Swapping residues in a nanobody against Slackia TorD

An arginine on one helix is the landmark of this site on TorD, a molecular chaperone from Slackia: the starting nanobody leans tyrosines from CDR1 and CDR2 against it. The structures and binding effects here are all model predictions, so experiments might show something different.

Target sequence: MACFSTEELASVGVAFDFAARLVQVEPGRAWIESCIDDDLFAAAPFGQDDEAVANGLALMRQWCAGAAGDVDEAVGSLQREWLRLFVGLGAPEASINESYYTEPNSIMFGQSTLSARAAYRAWGLESDRKASEPDDALGIMLAFCAHLVRESLRLGESGDEEASRKPLKAFEDFLVQHMLPWLSAWRYLVKQHAKTDYYRGVGELVFGLERSCAARFGIAFDEGNGSFSYNHRL

Starting nanobody: QVQLVESGGGLVQPGGSLRLSCAASGFTGGIYYANWYRQVPGQGLEWVTSIYDDGSTLYADSVKGRFTVSRDNPKSTVSLQMNSLKPEDTGVYYCMAIPSPFSLEGHWGQGTQVTVSS

Predicted structure:
């Protein structure tokens, strides 16, 4: 069963590349100028039917409209907020590391880091940020998913449809094991601590993109208990 | 310092052709994977084509048979040949590239405008 068309899967790859940058890379002037000048948040490449995707885009687009009058101040404001929310000089307010949410006592570099690293290595990869970033960082995970999507697309276009299912299954499994279990908690912390509509929007957008992909694998989010689970698996 | 610069856009009549170029500088080891995206007025960002380090290519259905992506590794450039252009191809075309299979440092250019109008 094809969970995605070729164009949909390519769009997932694009969306995950952008999401990885939004969380993991300090926003620079050139990036912010592109967001403002090109109306980049008018739509998402994937997941536009998801309420959180739509909300995230609207918030970020609203921020861009207000920022056009003083781009230097806008850039500085976002860089300070990115540092405060995601990096921290000790304790980020909305950590982007899986281990913060899933390891006993929020121990960094624990089992989730080793397990994520093992998943990357199974595909012949190591993060080019490994000296400065733990492998359980959300942006690294999003980039890994984008790579798996690209590999599925390449193999499918070469006519090896059976082989193309392997990276797609790995994408599903990685999402389930390493990303979905703490996604709702991370979204909550972003909502609680973000001061700009830009980063409020990032939290919503990333949540909605992952939820939209999960839905294509038959995995639903339960608003009542804040968790993801397979539909009708038995 | 890594930089991507798109060029080659312009005004062309329906049925015409344009060739876009994306020049990368500062990429140690060259370009691993690159995409062309377009921002279509009123429709948002749309994936157009991809090219891998092994020369494999992918195309959106709307451009298959009309567009050809290629790369020149010694010059660290990716090109997009656009033939049989239609008004719906109008938009700002962006290049995105990454230097390794698993890079957080994907780079986007500033874009180049393509306008297809009689």
């Amino acid at each position: 069963m094809a969970c995605f068309s070729t164009e949909e899967l390519a769009s997932v790859g694009v969306a995950f590349d952008f999401a990885a940058r939004l969380v993991q890379v300090e926003p620079g002037r050139a990036w912010i100028e592109s967001c403002i000048d090109d109306d980049l948040f008018a739509a998402a490449p994937f997941g536009q039917d998801d309420e959180a995707v739509a909300n995230g885009l609207a918030l970020m687009r609203q921020w861009c409209a207000g920022a056009a009058g003083d781009v230097d101040e806008a850039v500085g404001s976002l860089q300070r907020e990115w540092l405060r929310l995601f990096v921290g000089l000790g304790a980020p307010e909305a950590s982007i590391n899986e281990s913060y949410y899933t390891e006993p006592n929020s121990i960094m570099f624990g089992q989730s880091t080793l397990s994520a690293r093992a998943a990357y290595r199974a595909w012949g990869l190591e993060s080019d940020r490994k000296a400065s970033e733990p492998d359980d960082a959300l942006g690294i995970m999003l980039a890994f998913c984008a790579h798996l999507v690209r590999e599925s697309l390449r193999l499918g276009e070469s006519g090896d449809e059976e082989a193309s299912r392997k990276p797609l299954k790995a994408f599903e499994d990685f999402l389930v094991q390493h990303m979905l279990p703490w996604l709702s908690a991370w979204r909550y912390l972003v909502k609680q601590h973000a001061k700009t509509d830009y980063y409020r929007g990032v939290g919503e957008l990333v949540f909605g993109l992952e939820r939209s992909c999960a839905a294509r694998f038959g995995i639903a989010f339960d608003e009542g208990n804040g968790s993801f689970s397979y539909n009708h698996r038995l | 310092q890594v930089q991507l610069v798109e060029s080659g856009g312009g005004l062309v009549q329906p049925g015409g052709s344009l060739r876009l170029s994306c020049a990368a500088s500062g990429f140690t080891g060259g370009i691993y994977y690159a995409n062309w995206y377009r921002q279509v007025p009123g429709q948002g960002l749309e994936w157009v084509t991809s090219i891998y380090d092994d020369g494999s290519t992918l195309y959106a259905d709307s451009v298959k048979g009309r567009f050809t992506v290629s790369r020149d590794n010694p010059k660290s450039t990716v090109s997009l040949q656009m033939n049989s252009l239609k008004p719906e191809d109008t938009g700002v075309y962006y290049c995105m590239a990454i230097p390794s299979p698993f890079s957080l440092e994907g780079h986007w250019g500033q874009g180049t405008q393509v306008t297809v109008s009689s």

Numbering runs sequentially along each chain and follows no antibody scheme. The landmark is the target's Arg150, with Arg154 a helical turn away. Each round makes one swap in the current lead, the best nanobody so far.

We begin with L58I in CDR2, where the leucine rests against the target's Leu153 and Glu157. As a result of the swap, predicted affinity increases, and this becomes the current lead. Isoleucine keeps the same partners. Elsewhere, the binder's Gln39 gains a hydrogen bond to the backbone of target Asp39, while its Phe102 loses several hydrophobic neighbors. The branched side chain may seat the binder a little differently, but the local contacts don't explain the gain.

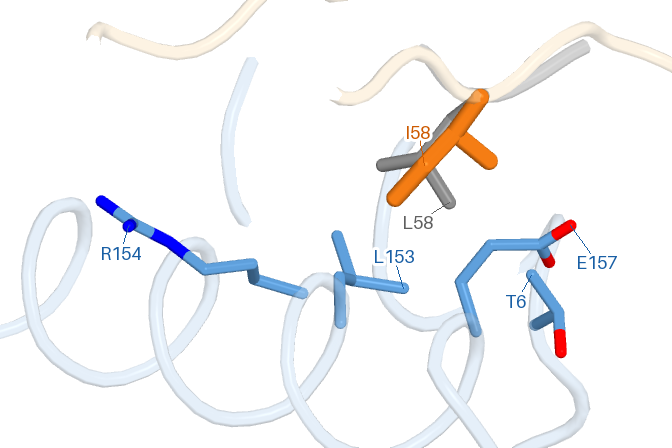
L58I near the target's Leu153 and Glu157, with the old side chain in gray, the new one in orange and target residues in blue. In every panel, a dashed line is a polar contact in that particular model; the discussion ignores those that don't recur across predictions.

Next is D54E, at a CDR2 aspartate that forms a salt bridge with the target's Arg154. The model suggests this may render the binder less potent than the current lead, so aspartate stays. Glutamate makes the same bridge, which leaves the drop without a clear cause, though its extra flexibility could carry a cost.

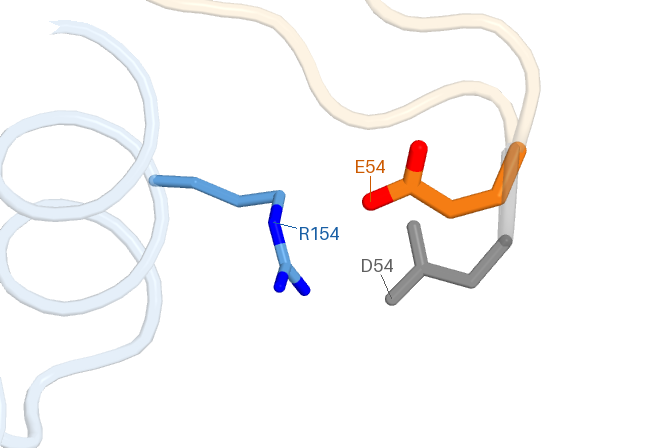
D54E beside the target's Arg154.

Y33S changes a CDR1 tyrosine that lies against the target's Arg150 in the starting design but has no steady contact in this lead. When the swap is modeled, the complex is greatly destabilized, and it is dropped. Serine finds no steady partner either, and the binder's Tyr52 loses its hydrogen bond to the Arg150 backbone. The ring at position 33 probably helps hold its neighbors in place.

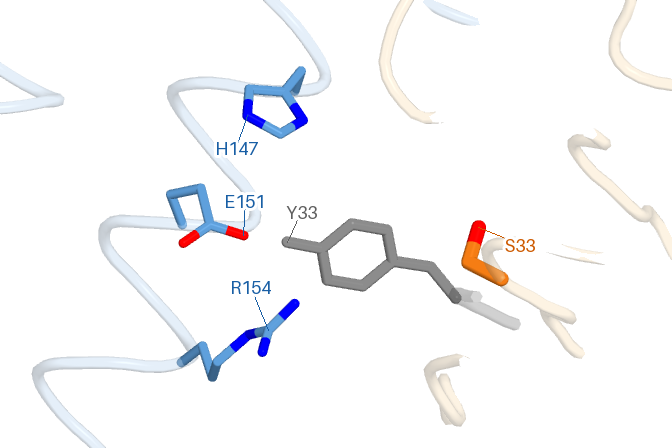
Y33S with the target's His147, Glu151 and Arg154.

Y52V acts on that CDR2 tyrosine, which hydrogen-bonds to the backbone of target Arg150 and lies against both Arg150 and Arg154. The predicted outcome is a much less stable complex, so tyrosine stays. Valine only grazes Arg154. It has neither a hydroxyl nor a broad face to lay against arginine side chains, and both losses likely matter.

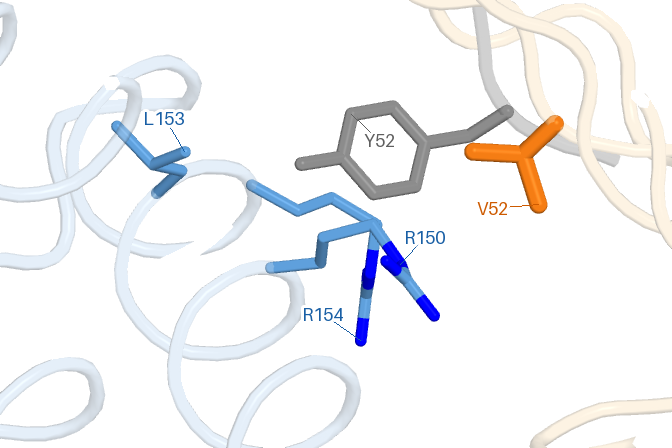
Y52V with the target's Arg150, Leu153 and Arg154.

Now consider E105L in CDR3, where glutamate forms a salt bridge with the target's Arg129. Predicted affinity is raised, and the swap joins L58I in the current lead. Leucine settles against the target's Gln24 and Ile140, and the binder's Pro101 gains a backbone-to-backbone hydrogen bond with target Glu126. Covering a partly hydrophobic patch between helices seems to be worth more than the salt bridge.

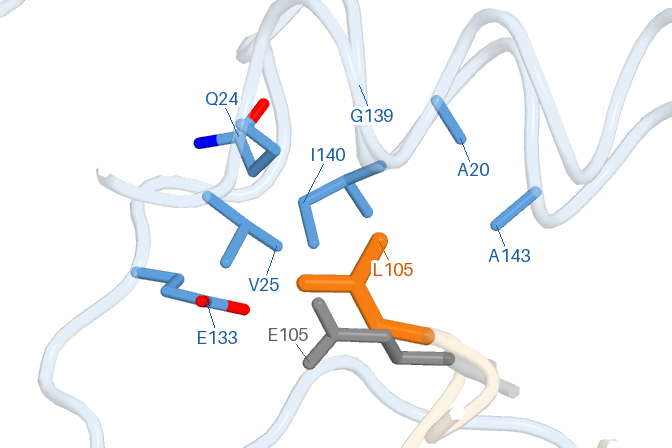
E105L among target residues including Ala20, Gln24, Ile140 and Ala143.

S103A alters a CDR3 serine that touches and hydrogen-bonds to the target's Asp128, while its backbone pairs with that of Glu126. With this swap, predicted affinity holds, and the lead is unchanged. Alanine keeps the backbone bond and still touches Asp128, so the hydroxyl looks dispensable.

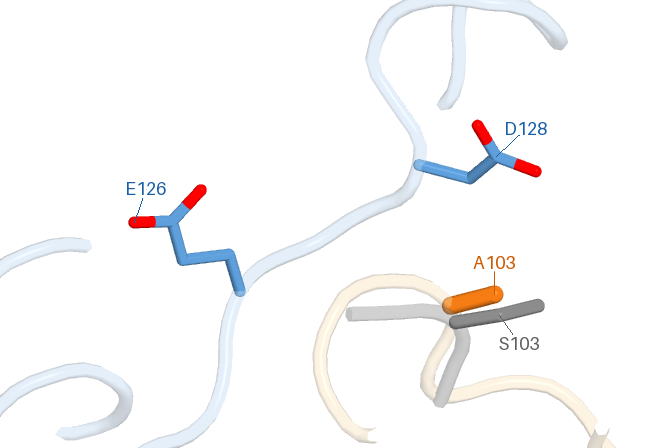
S103A beside the target's Glu126 and Asp128.

I98L involves a CDR3 isoleucine that only brushes the target's Arg150. The modeled binder comes out about as potent as the current lead, and the swap is not kept. Leucine makes the same glancing contact. With so little target within reach, the difference in branching probably matters little.

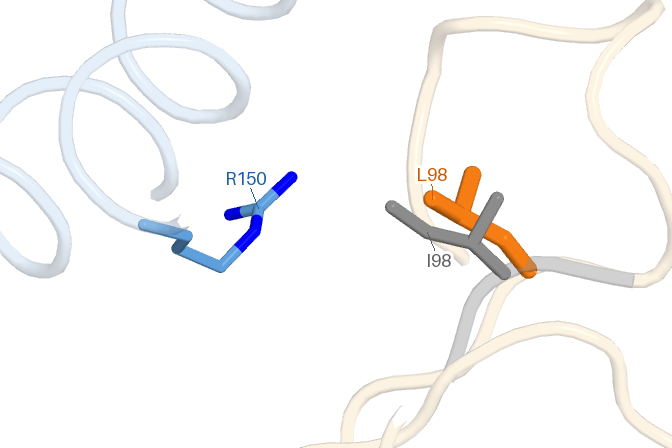
I98L near the target's Arg150.

L105G returns to the CDR3 leucine that sits against the target's Gln24 and Ile140. In the model, the complex is strongly destabilized, so leucine stays. Glycine comes only faintly into contact with the target's Asp17, Ala20 and Ala143, and the backbone bond between binder Pro101 and target Glu126 disappears. Removing the side chain likely uncovers the patch and loosens the loop. Of the residues tried here, the hydrophobic one fares best.

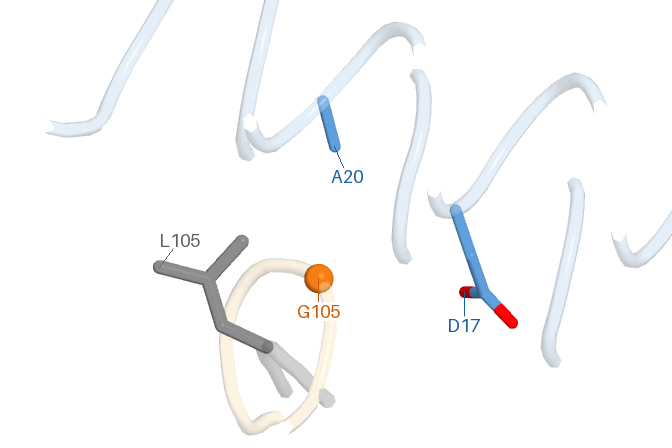
L105G with the target's Asp17 and Ala20, the old binder laid onto the new pose.

Y32W enlarges a CDR1 ring that rests on the target's His147. The computed outcome leaves the complex about as stable as before, and tyrosine is retained. Tryptophan keeps His147 and also reaches the target's Leu125, but the binder's Asp53 loses its salt bridge to target Arg154. Such gains and losses may roughly cancel.

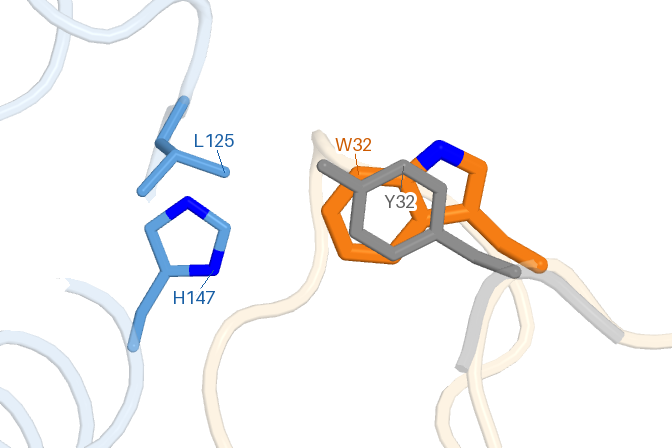
Y32W with the target's Leu125 and His147.

Consider Y33W next door, where the tyrosine lies against the target's Arg150 in the present lead. Predicted affinity is neither raised nor lowered to any clear degree, so the lead stands. Tryptophan keeps Arg150 and adds the target's His147. Taken with the serine result, this suggests the position needs a bulky side chain, and either ring will do.

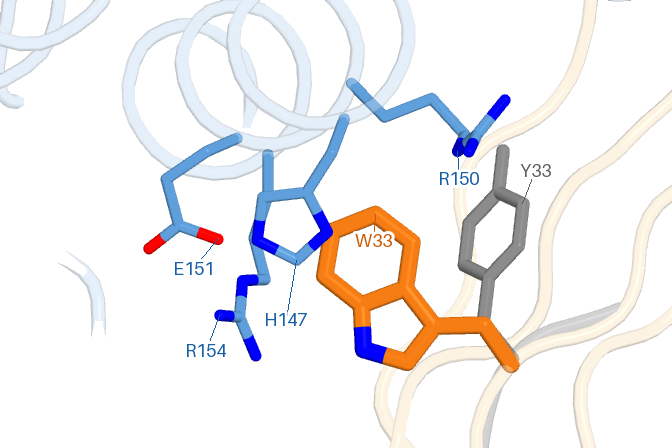
Y33W with the target's His147, Arg150, Glu151 and Arg154.

P101L replaces the CDR3 proline whose backbone hydrogen-bonds to that of target Glu126. As a result, predicted affinity decreases, and proline stays. Leucine loses the bond and just skims the target's Gly124 and Leu125. Proline's rigidity probably holds the backbone in a shape that pairs with this target loop.

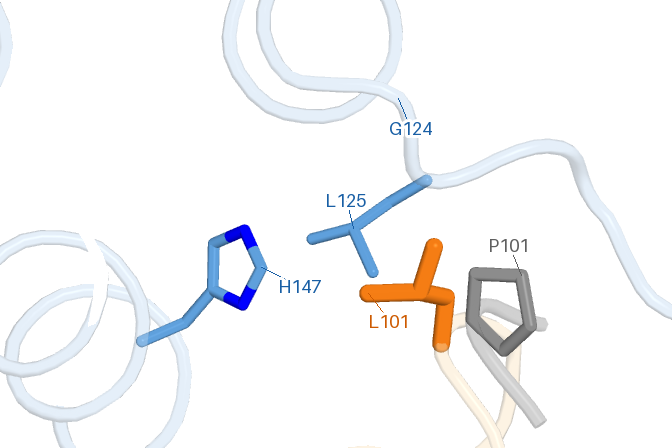
P101L with the target's Gly124, Leu125 and His147.

L104Y changes a CDR3 leucine nestled against the target's Tyr120, Leu125 and Glu126. By the prediction, it may render the binder less potent, and it is set aside. Tyrosine keeps those partners and adds the target's Ser127 and Ile140, so lost contacts are not the explanation. A larger ring with a polar tip may fit this largely hydrophobic spot less comfortably.

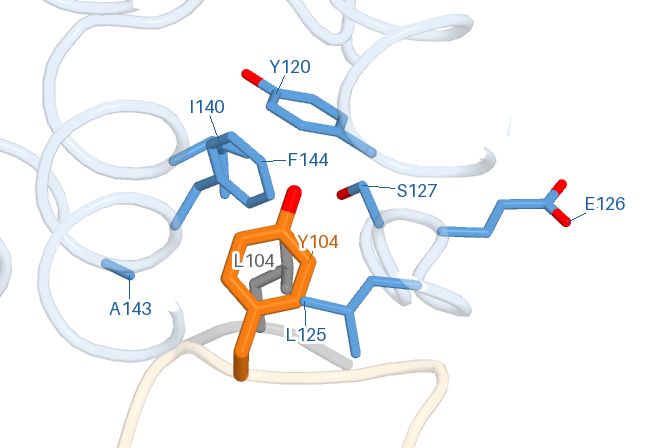
L104Y among target residues including Tyr120, Leu125, Glu126 and Ile140.

S56R concerns a CDR2 serine at the very fringe of the target's Arg154. When it is modeled, the complex is essentially unaffected, and the swap is not adopted. The new arginine puts positive charge near Arg154, and the binder's Asp53 loses its bridge there. New hydrogen bonds from CDR3 to the target's Glu133 may compensate.

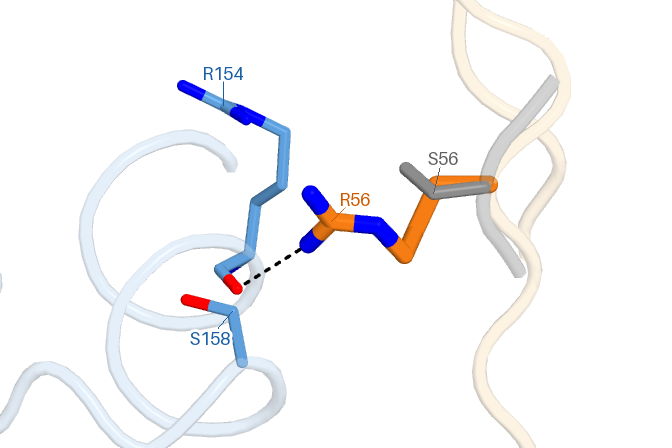
S56R near the target's Arg154 and Ser158.

D54Y revisits the CDR2 aspartate bridged to the target's Arg154. The predicted outcome is about the same stability, so the lead is unchanged. Tyrosine makes no steady contact and the binder's Asp53 also loses its bridge, while its Leu104 gains contact with the target's Ile140 and His147. Since glutamate keeps the bridge and does worse, that charge pair alone doesn't seem to decide things.

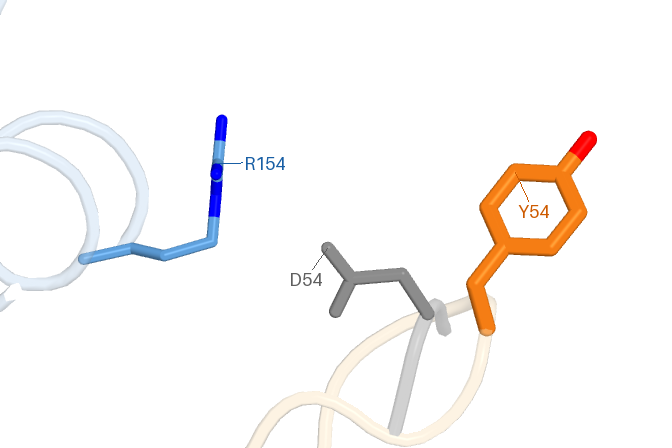
D54Y beside the target's Arg154.

The best design overall is L58I+E105L, which is predicted to bind far better than the start, with a confidently modeled interface.

Final nanobody: QVQLVESGGGLVQPGGSLRLSCAASGFTGGIYYANWYRQVPGQGLEWVTSIYDDGSTIYADSVKGRFTVSRDNPKSTVSLQMNSLKPEDTGVYYCMAIPSPFSLLGHWGQGTQVTVSS

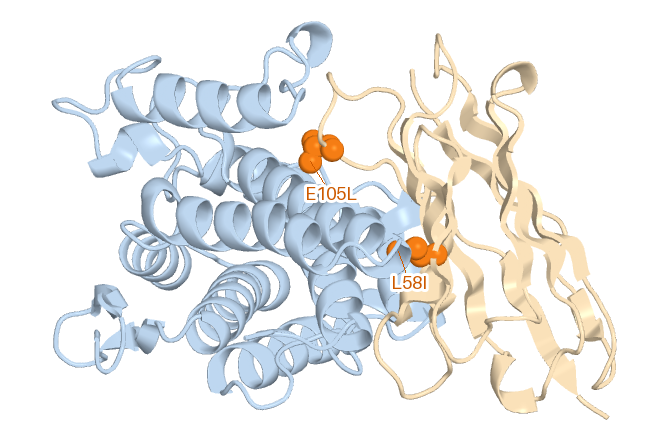
The final complex, with the target in pale blue, the binder in pale orange and the side chains that differ from the start as orange spheres.

So what does this target want? Along the helix bearing its Arg150 and Arg154, the predictions favor tyrosine at binder position 52, a large aromatic at 33, and isoleucine over leucine at 58. In CDR3 they favor proline at 101 for backbone pairing with target Glu126, leucine at 104 against target Tyr120 and Leu125, and leucine at 105 against target Gln24 and Ile140. Framework residues such as Tyr37, Trp47, Tyr94 and Trp108 also meet the target, but are untested.

Binder positions 32, 56, 98 and 103 tolerate the swaps tried, with no predicted gain. The predictions argue against small side chains at 33, 52 or 105, leucine at 101, tyrosine at 104 and glutamate at 54. They also give little reason to protect a salt bridge for its own sake, since those at 54 and 105 can each be given up without a predicted loss.